# Reading a nanobody interface on the RNA helicase RhlE

The target is RhlE, an ATP-dependent RNA helicase from Pseudomonadota, and the sequence used may cover just one domain. The nanobody is modelled against a site formed by one face of a helix, a short strand and the nearby loops.

Target sequence: MYAALPRKRQTLLFSATFSDQIRVLAGLALNDPLTVEVSPRNATATSVKQWLVPVDKKRKEDLFCHLLRKQRWTQVLVFAKTRNGVDQLVERLLAEGVNADGIHGDRPQATRQRALDSFKAREIQVLVATDVAARGLDIDDLPLVVNLDLPIVAEDYVHRIGRTGRAGNKGEAISLVCADEVQLLASIEVLTRQTLPRHEEPDFIPDHRVPMTDASGQVIKKPKKPKKPKENSAKRGLGRWMDSSEAGNAEPTVKAVRKVPSFNGGPRKRKP

Starting nanobody: EVQLVESGGGLVQAGGSLRLSCVASGIKILYSDMAWYRQPPGNERDWVATIYLRNTDYADSVKGRFTVSRDNAKNTLYLQMNSLEPEDTATYYCWDEDNDIWGQGTLVTVSS

A model of the two together, with the target as the first chain:
């Protein structure tokens, strides 16, 4: 339904999720609001089949291409964390004979609309996007959403997966999750109040296993194993993925790091 | 701002080959709707070829002889011209349809 504005000033507030702070603000700011609340926090999540595939960070593109062929996907929206990540996957797909296009903020609006129209017409099989670029675009009723990268903000996960499914049909959302993303996974599971099923893909079992999580927001620490050889340095990777390639995001001004010595300090120099 | 710079033109005998280059800046050619045009002496610009993602298309007069391609790492559009004929003599331009930007052109002369 397109907005039919009431004659009195009525502000419409739309969100796939309502946090407690948003509910308080909506009650104070809106004049007699119409609140549509399907469930406390996860109505879209329960209508969408959600699962994840654990994978090493550097093998995510290989895994995506493998699944695309194995499952014969014909229309899929893929979310990547960075603009460069969008470009890299699109270039690879095009080189492999897949009709793919990408949208992110570095593209003019007209070219983004062309990519969207072609995707809706099924002329483009795979559309790759960042969260920012996908906002405000009329993309819904998709059979499948794939998260190449988990979002930094857990609420964006709900927005991403809300694009899959039709009235009367469940959609599907698959997340490719590496060990460095475990905190993002935990935040998503708290928000949706469920633990995402994990399905390992043969030949893509990660060298760096994703720690177990629960819906209370805890990352389950060391597995209880009585006779285990020494592990690799498991705590190393999380920080690199969280902060390195984001411009214009809410920046982590972490003065607390100065008071607590951090064993795994700052980011390393990146290629391009 | 978008800028396109063509190169690779020159004098070639009929039956010969040339490869033209168009280096782009200010856009990513990976996503761009790009074309080659040519302007024969004393005539208007004629469409030669178009490339968008995996899709290519050609004017009938050049089909089978010319190939458009790109190198995304170099952000460069190419036109491979084979079996050149004197009628292919023209200034060749690359065009970015999305921004309506033309290059300066590169002259190709095909001698009999």
């Amino acid at each position: 339904m397109y907005a039919a504005l009431p004659r009195k000033r009525q502000t419409l507030l739309f969100s796939a999720t309502f946090s407690d702070q948003i509910r308080v603000l909506a009650g104070l700011a809106l004049n007699d609001p119409l609140t549509v609340e399907v469930s406390p926090r996860n109505a879209t999540a329960t209508s969408v089949k959600q699962w994840l595939v654990p994978v090493d960070k550097k093998r995510k593109e290989d895994l995506f291409c493998h699944l695309l062929r194995k499952q014969r996907w014909t229309q899929v929206l893929v979310f990547a964390k960075t603009r460069n990540g969008v470009d890299q996957l699109v270039e690879r797909l095009l080189a492999e004979g897949v009709n793919a296009d990408g949208i992110h903020g570095d593209r003019p609006q007209a070219t983004r609309q062309r990519a969207l129209d072609s995707f809706k017409a099924r002329e483009i099989q795979v559309l790759v996007a960042t969260d920012v670029a996908a906002r405000g675009l009329d993309i819904d009723d998709l059979p499948l959403v794939v998260n190449l990268d988990l979002p930094i903000v857990a609420e964006d996960y709900v927005h991403r997966i809300g694009r899959t499914g039709r009235a009367g049909n469940k959609g599907e959302a698959i997340s490719l999750v590496c060990a460095d993303e475990v905190q993002l996974l935990a935040s998503i599971e708290v928000l949706t109040r469920q633990t995402l099923p994990r399905h390992e893909e043969p030949d893509f079992i990660p060298d760096h296993r994703v720690p177990m999580t629960d819906a209370s927001g805890q990352v389950i620490k060391k597995p209880k194993k009585p006779k285990k050889p020494k592990e690799n340095s498991a705590k190393r990777g999380l920080g690199r993925w969280m902060d390195s390639s984001e411009a214009g995001n809410a920046e982590p001004t972490v003065k607390a790091v100065r008071k607590v010595p951090s064993f795994n300090g700052g980011p390393r120099k990146r290629k391009p | 701002e978008v800028q396109l710079v063509e190169s690779g033109g020159g004098l070639v005998q009929a039956g010969g080959s040339l490869r033209l280059s168009c280096v782009a800046s200010g856009i990513k050619i990976l996503y761009s709707d790009m074309a080659w045009y040519r302007q024969p002496p004393g005539n208007e610009r004629d469409w030669v070829a178009t490339i968008y993602l995996r899709n290519t298309d050609y004017a009938d007069s050049v089909k089978g002889r010319f190939t458009v391609s790109r190198d995304n790492a170099k952000n460069t559009l190419y036109l491979q011209m084979n079996s050149l004929e004197p009628e292919d003599t023209a200034t060749y331009y690359c065009w970015d349809e999305d921004n309506d930007i033309w290059g300066q052109g590169t002259l190709v002369t095909v001698s009999s």

Every structure here is a computational prediction, and every effect is calculated from the modelled interface rather than measured. Numbering runs sequentially along each chain, with no antibody scheme.

At the start, the binder's CDR1 lies against the target helix. K28 forms a salt bridge with target D87, L30 rests on D87, V90 and E91, and Y31 spans helix and strand. In CDR2, Y52, L53 and R54 together cover target L94, G97, N99, D101 and R114. Framework N72 touches target E91, while D98 of CDR3 contacts target T111 and pairs with R114.

## 1. R54V

The first candidate, R54V in CDR2, outperforms the starting nanobody in silico. The arginine lies against target L94, G97 and N99, hydrogen bonding to N99 and the G97 backbone. Valine gives up those bonds and sits against G97, V98 and N99, while a shift in pose takes binder D98 off target T111. A compact side chain may suit this loop because it has less flexibility to lose and no charge to desolvate. This becomes the working design.

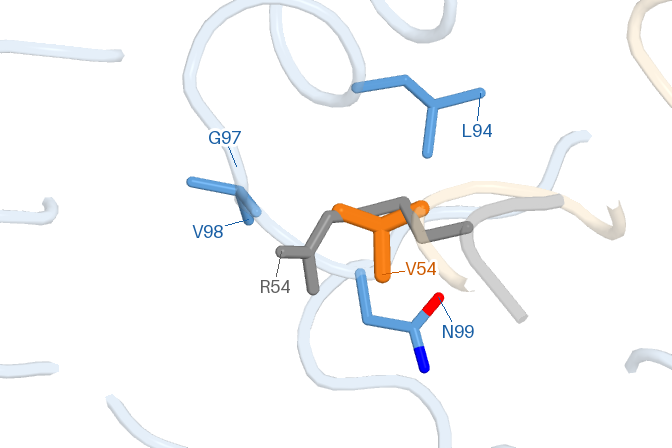
R54V beside target L94, G97, V98 and N99, with the old side chain gray, the new one orange and target residues blue. The close-ups each come from a single predicted structure, whose polar contacts are dashed; the discussion ignores those that don't recur across predictions.

## 2. D33I

Adding D33I in CDR1 has a positive predicted effect. The aspartate has no lasting partner, whereas isoleucine reaches target R114 and V260, plausibly adding useful nonpolar contact. As the pose adjusts, binder V54 trades target V98 for L94, and binder D98 returns to T111. The working design now carries R54V + D33I.

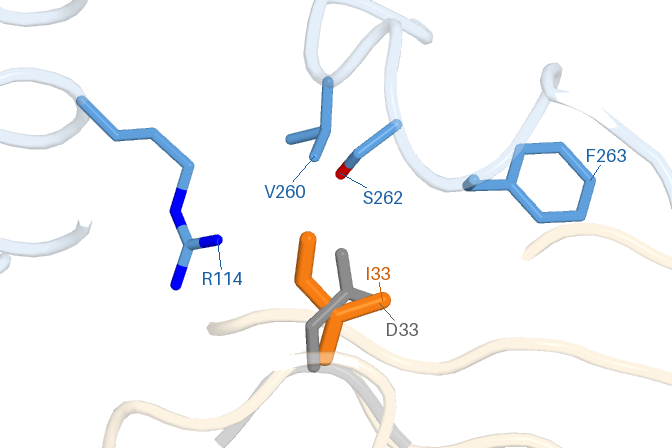
D33I near target R114, V260, S262 and F263, with the old binder superposed on the new pose.

## 3. Y31Q

With Y31Q, predicted binding is weaker. This CDR1 tyrosine hydrogen bonds to target D87 and packs across D87, V90, D101, G102 and R107. Glutamine still touches V90, D101 and R107, and it hydrogen bonds to D101 and the G102 backbone. However, it loses D87, as does binder L30, which picks up target L94. The new polar bonds seem a poor exchange for the broad ring and its link to D87, so Y31 stays.

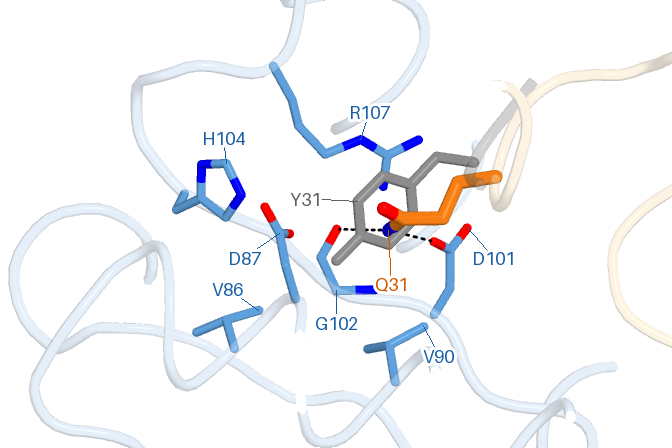
Y31Q among target D87, V90, D101, G102 and R107.

## 4. Y52N

The CDR2 mutation Y52N underperforms by a wide margin in silico. Tyrosine hydrogen bonds to target D101 and R114 and leans against R114. With asparagine, the nanobody cannot be placed reliably, so there are no new contacts to interpret. The short amide may be unable to span those partners. The working design keeps Y52.

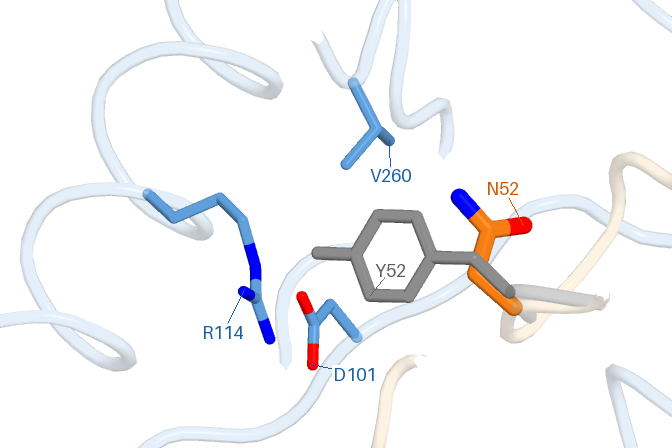
Y52N overlaid on the earlier pose, with target D101, R114 and V260.

## 5. L53I

For L53I, also in CDR2, the predicted effect is strongly negative. Leucine sits against target L94 and D101. Isoleucine keeps both and adds N99 and A100 in a shifted pose, so the contacts alone don't explain the drop. Branching next to the backbone might disturb the fit of the loop. Leucine is retained.

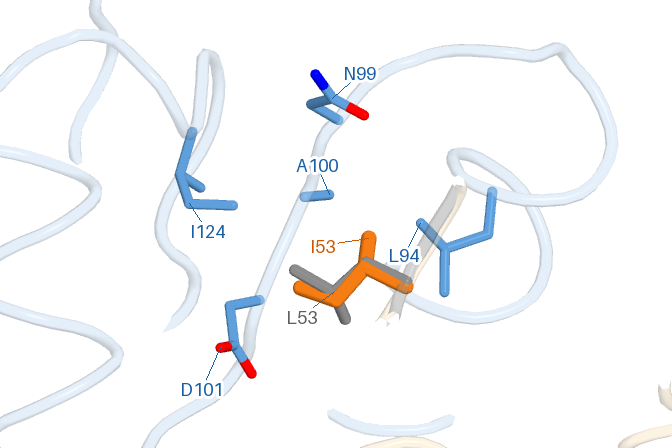
L53I with target L94, N99, A100 and D101, the old binder aligned to the new pose.

## 6. I33A

I33A weakens predicted binding. Trimming isoleucine to a methyl group removes its contacts with target R114 and V260, and in the altered pose alanine only grazes L13. Taken with the aspartate result, this suggests that nonpolar bulk matters at binder position 33, beyond any benefit of removing a charge. I33 remains.

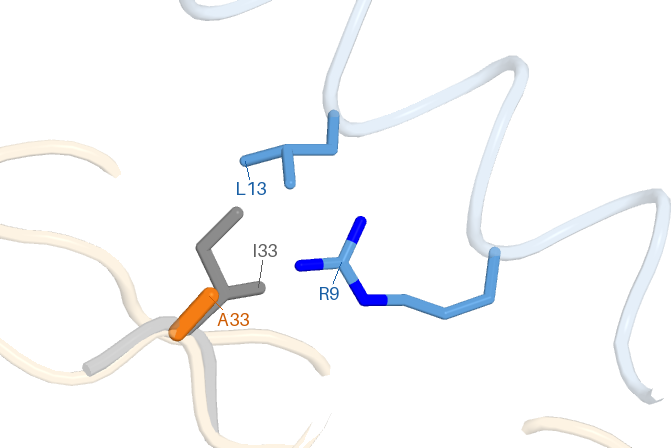
I33A near target R9 and L13, with the old binder superposed on the new pose.

## 7. D98G

Predicted binding is much weaker with D98G in CDR3. The aspartate touches target T111 and forms a salt bridge with R114, while glycine holds no steady contact. The nanobody shifts, and the backbone of its Y31 loses a hydrogen bond to R114. Binder E97 takes over the salt bridge, apparently without making up the loss. The mutation is dropped.

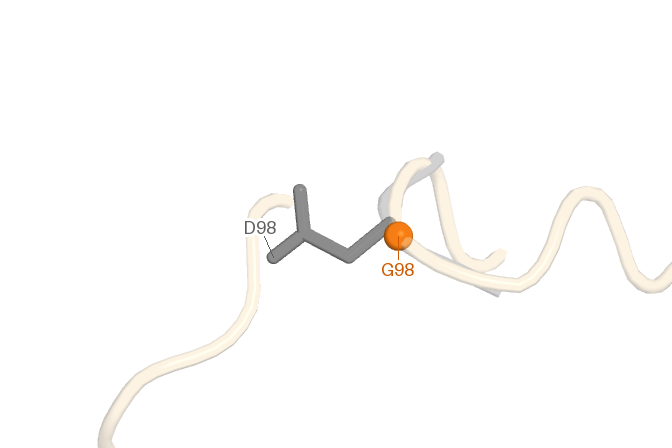
D98G with the old binder aligned to the new pose and no target residue near enough to draw.

## 8. D98N

D98N also has a large negative predicted effect. Asparagine is nearly the same shape as aspartate but is neutral, and it maintains contact with neither target T111 nor R114. In the shifted pose, R114 also loses its bond to the binder's Y31 backbone and its packing with I33. Since both neutral replacements fare poorly, the charge probably helps hold this side of the interface together. D98 is kept.

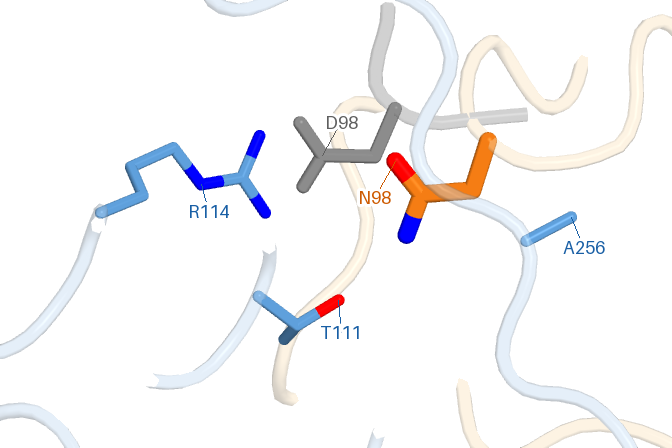
D98N alongside target T111, R114 and A256.

## 9. Y31N + V54Q

The candidate carrying Y31N + V54Q falls far below the working design in silico. Binder N31 hydrogen bonds to target D101 and touches R107, but no longer reaches D87, V90 or G102. Binder Q54 preserves valine's contacts with L94, G97 and N99, adding hydrogen bonds to the L94 backbone and, through its own backbone, to N99. Y31Q makes the missing ring a reasonable suspect, but neither mutation is tested alone. Neither is carried forward.

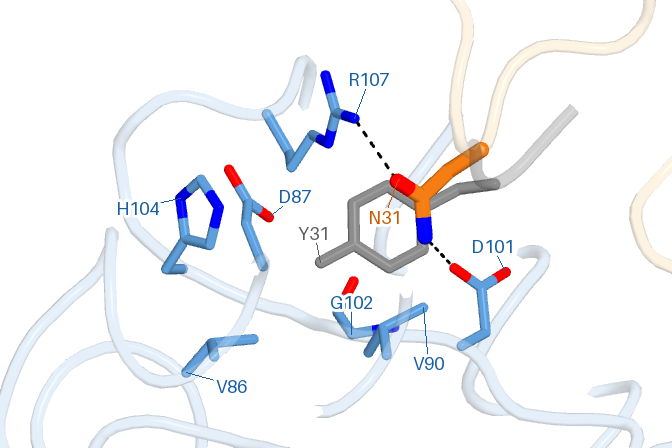
The Y31N mutation amid target D87, V90, D101, G102 and R107.

## 10. D57E

D57E leaves predicted binding essentially unchanged. This CDR2 aspartate has no regular target partner, and the longer glutamate merely brushes target K259 as the pose shifts. The charges are complementary, but so marginal a contact probably contributes little. The working design retains D57.

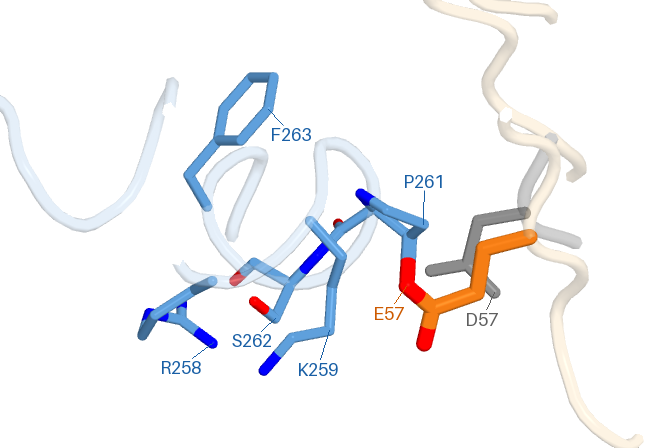
D57E near target R258, K259, P261, S262 and F263.

## 11. L53W

L53W sharply underperforms in silico. Where leucine touches target L94 and D101, tryptophan contacts D87, V90, E91, L94 and R107 and hydrogen bonds to D101, with the nanobody in a different pose. Much of that surface is otherwise covered by binder L30 and Y31, so the large ring may displace a better arrangement. With isoleucine also disfavored, the position appears to select for leucine's particular shape, and L53 stays.

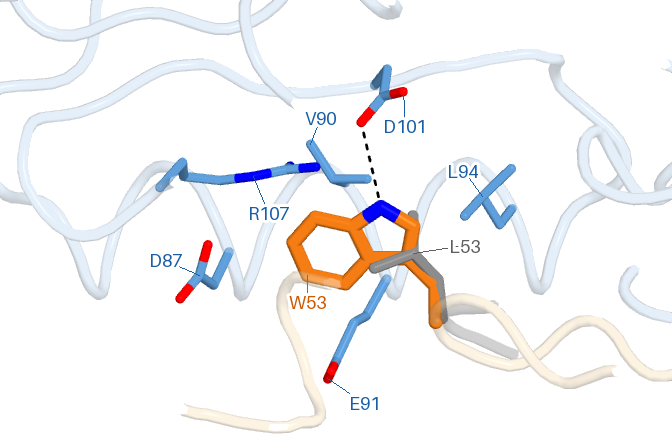
L53W against target D87, V90, E91, L94, D101 and R107, with the old binder overlaid on the new pose.

## 12. Y52M

The predicted effect of Y52M is strongly negative. As with asparagine, no trustworthy pose emerges. Methionine offers length and nonpolar surface, but lacks both the flat ring and the hydroxyl that tyrosine presents to target D101 and R114. The two replacements together suggest that neither polarity nor hydrophobicity is sufficient alone. Y52 remains in place.

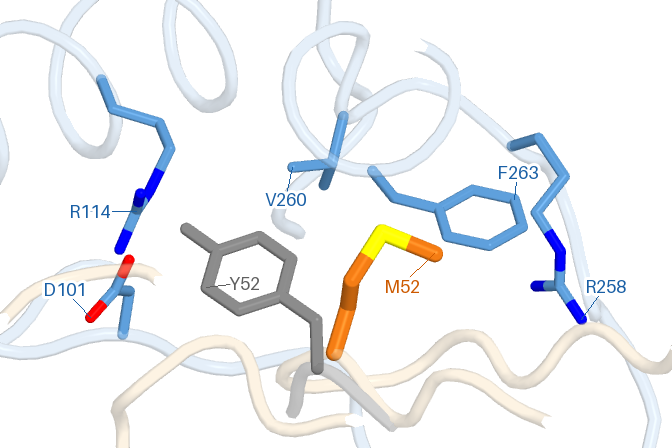
Y52M superposed on the earlier pose, with target D101, R114, R258, V260 and F263.

## 13. T56Q

T56Q in CDR2 is roughly neutral in silico. Although the pose moves, neither threonine nor glutamine engages the target consistently, which fits a position outside the interface. The mutation is not adopted.

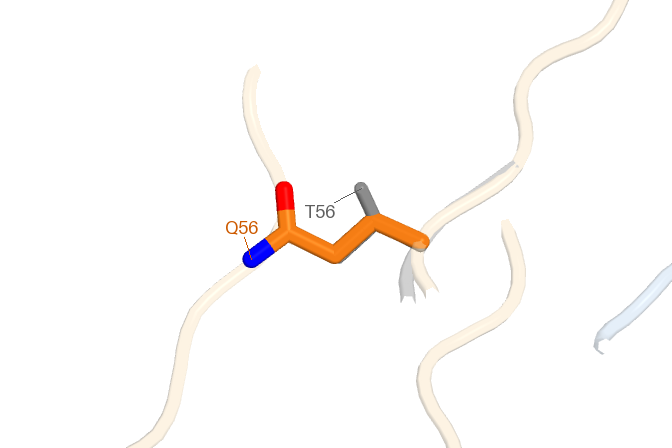
T56Q with the old binder aligned to the new pose and no target residue within drawing range.

## 14. I29V + S32A

With I29V + S32A in CDR1, predicted binding is stronger. Neither position has a steady target contact before or after, so direct contacts don't account for the gain. The pose shifts, framework N72 gains a hydrogen bond to target E91, and binder V54 leaves L94. The smaller side chains may let CDR1 settle differently, though their contributions cannot be separated. Both join the working design.

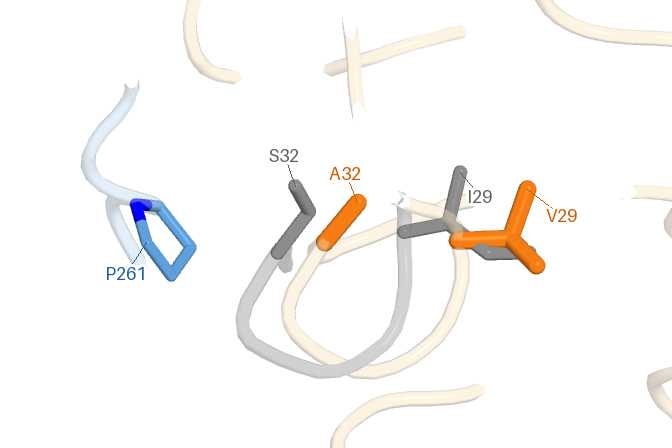
I29V + S32A with target P261.

## The resulting design

The best design overall is I29V + S32A + D33I + R54V, which far outperforms the starting nanobody in silico and has a confidently predicted interface.

Final sequence: EVQLVESGGGLVQAGGSLRLSCVASGIKVLYAIMAWYRQPPGNERDWVATIYLVNTDYADSVKGRFTVSRDNAKNTLYLQMNSLEPEDTATYYCWDEDNDIWGQGTLVTVSS

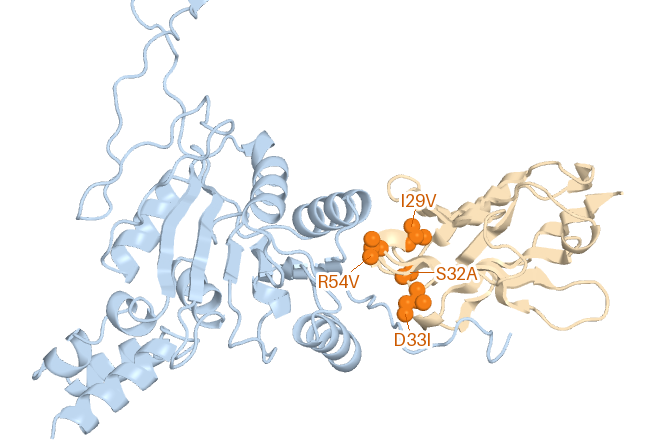
The whole final complex, with the target pale blue, the binder pale orange and the side chains changed from the start as orange spheres.

## What this target wants from a binder

The predictions favor a binder that covers the target helix from D87 to L94 and continues over G97 to G102. On the binder, that means a positive charge at 28 facing target D87, an aliphatic side chain at 30, tyrosine at 31 spanning helix and strand, and a hydrogen-bonding group at 72 for target E91. Leucine is preferred at 53, and compact valine is favored over arginine at 54.

The predictions also favor tyrosine at binder position 52, aspartate at 98 and nonpolar bulk at 33. These residues all engage target R114 in earlier models, but none is among the steady contacts of the final one, so the preferences are clearer than their structural cause. Valine at 29 and alanine at 32 are favored as a pair, while the mutations tried at 56 and 57 matter little.

The changes to avoid, on these predictions, are exchanging Y31 or Y52 for the nonaromatic residues tried, neutralizing D98, shrinking I33 to alanine, and putting isoleucine or tryptophan at 53. Extra contacts or hydrogen bonds do not by themselves bring stronger predicted binding at this site.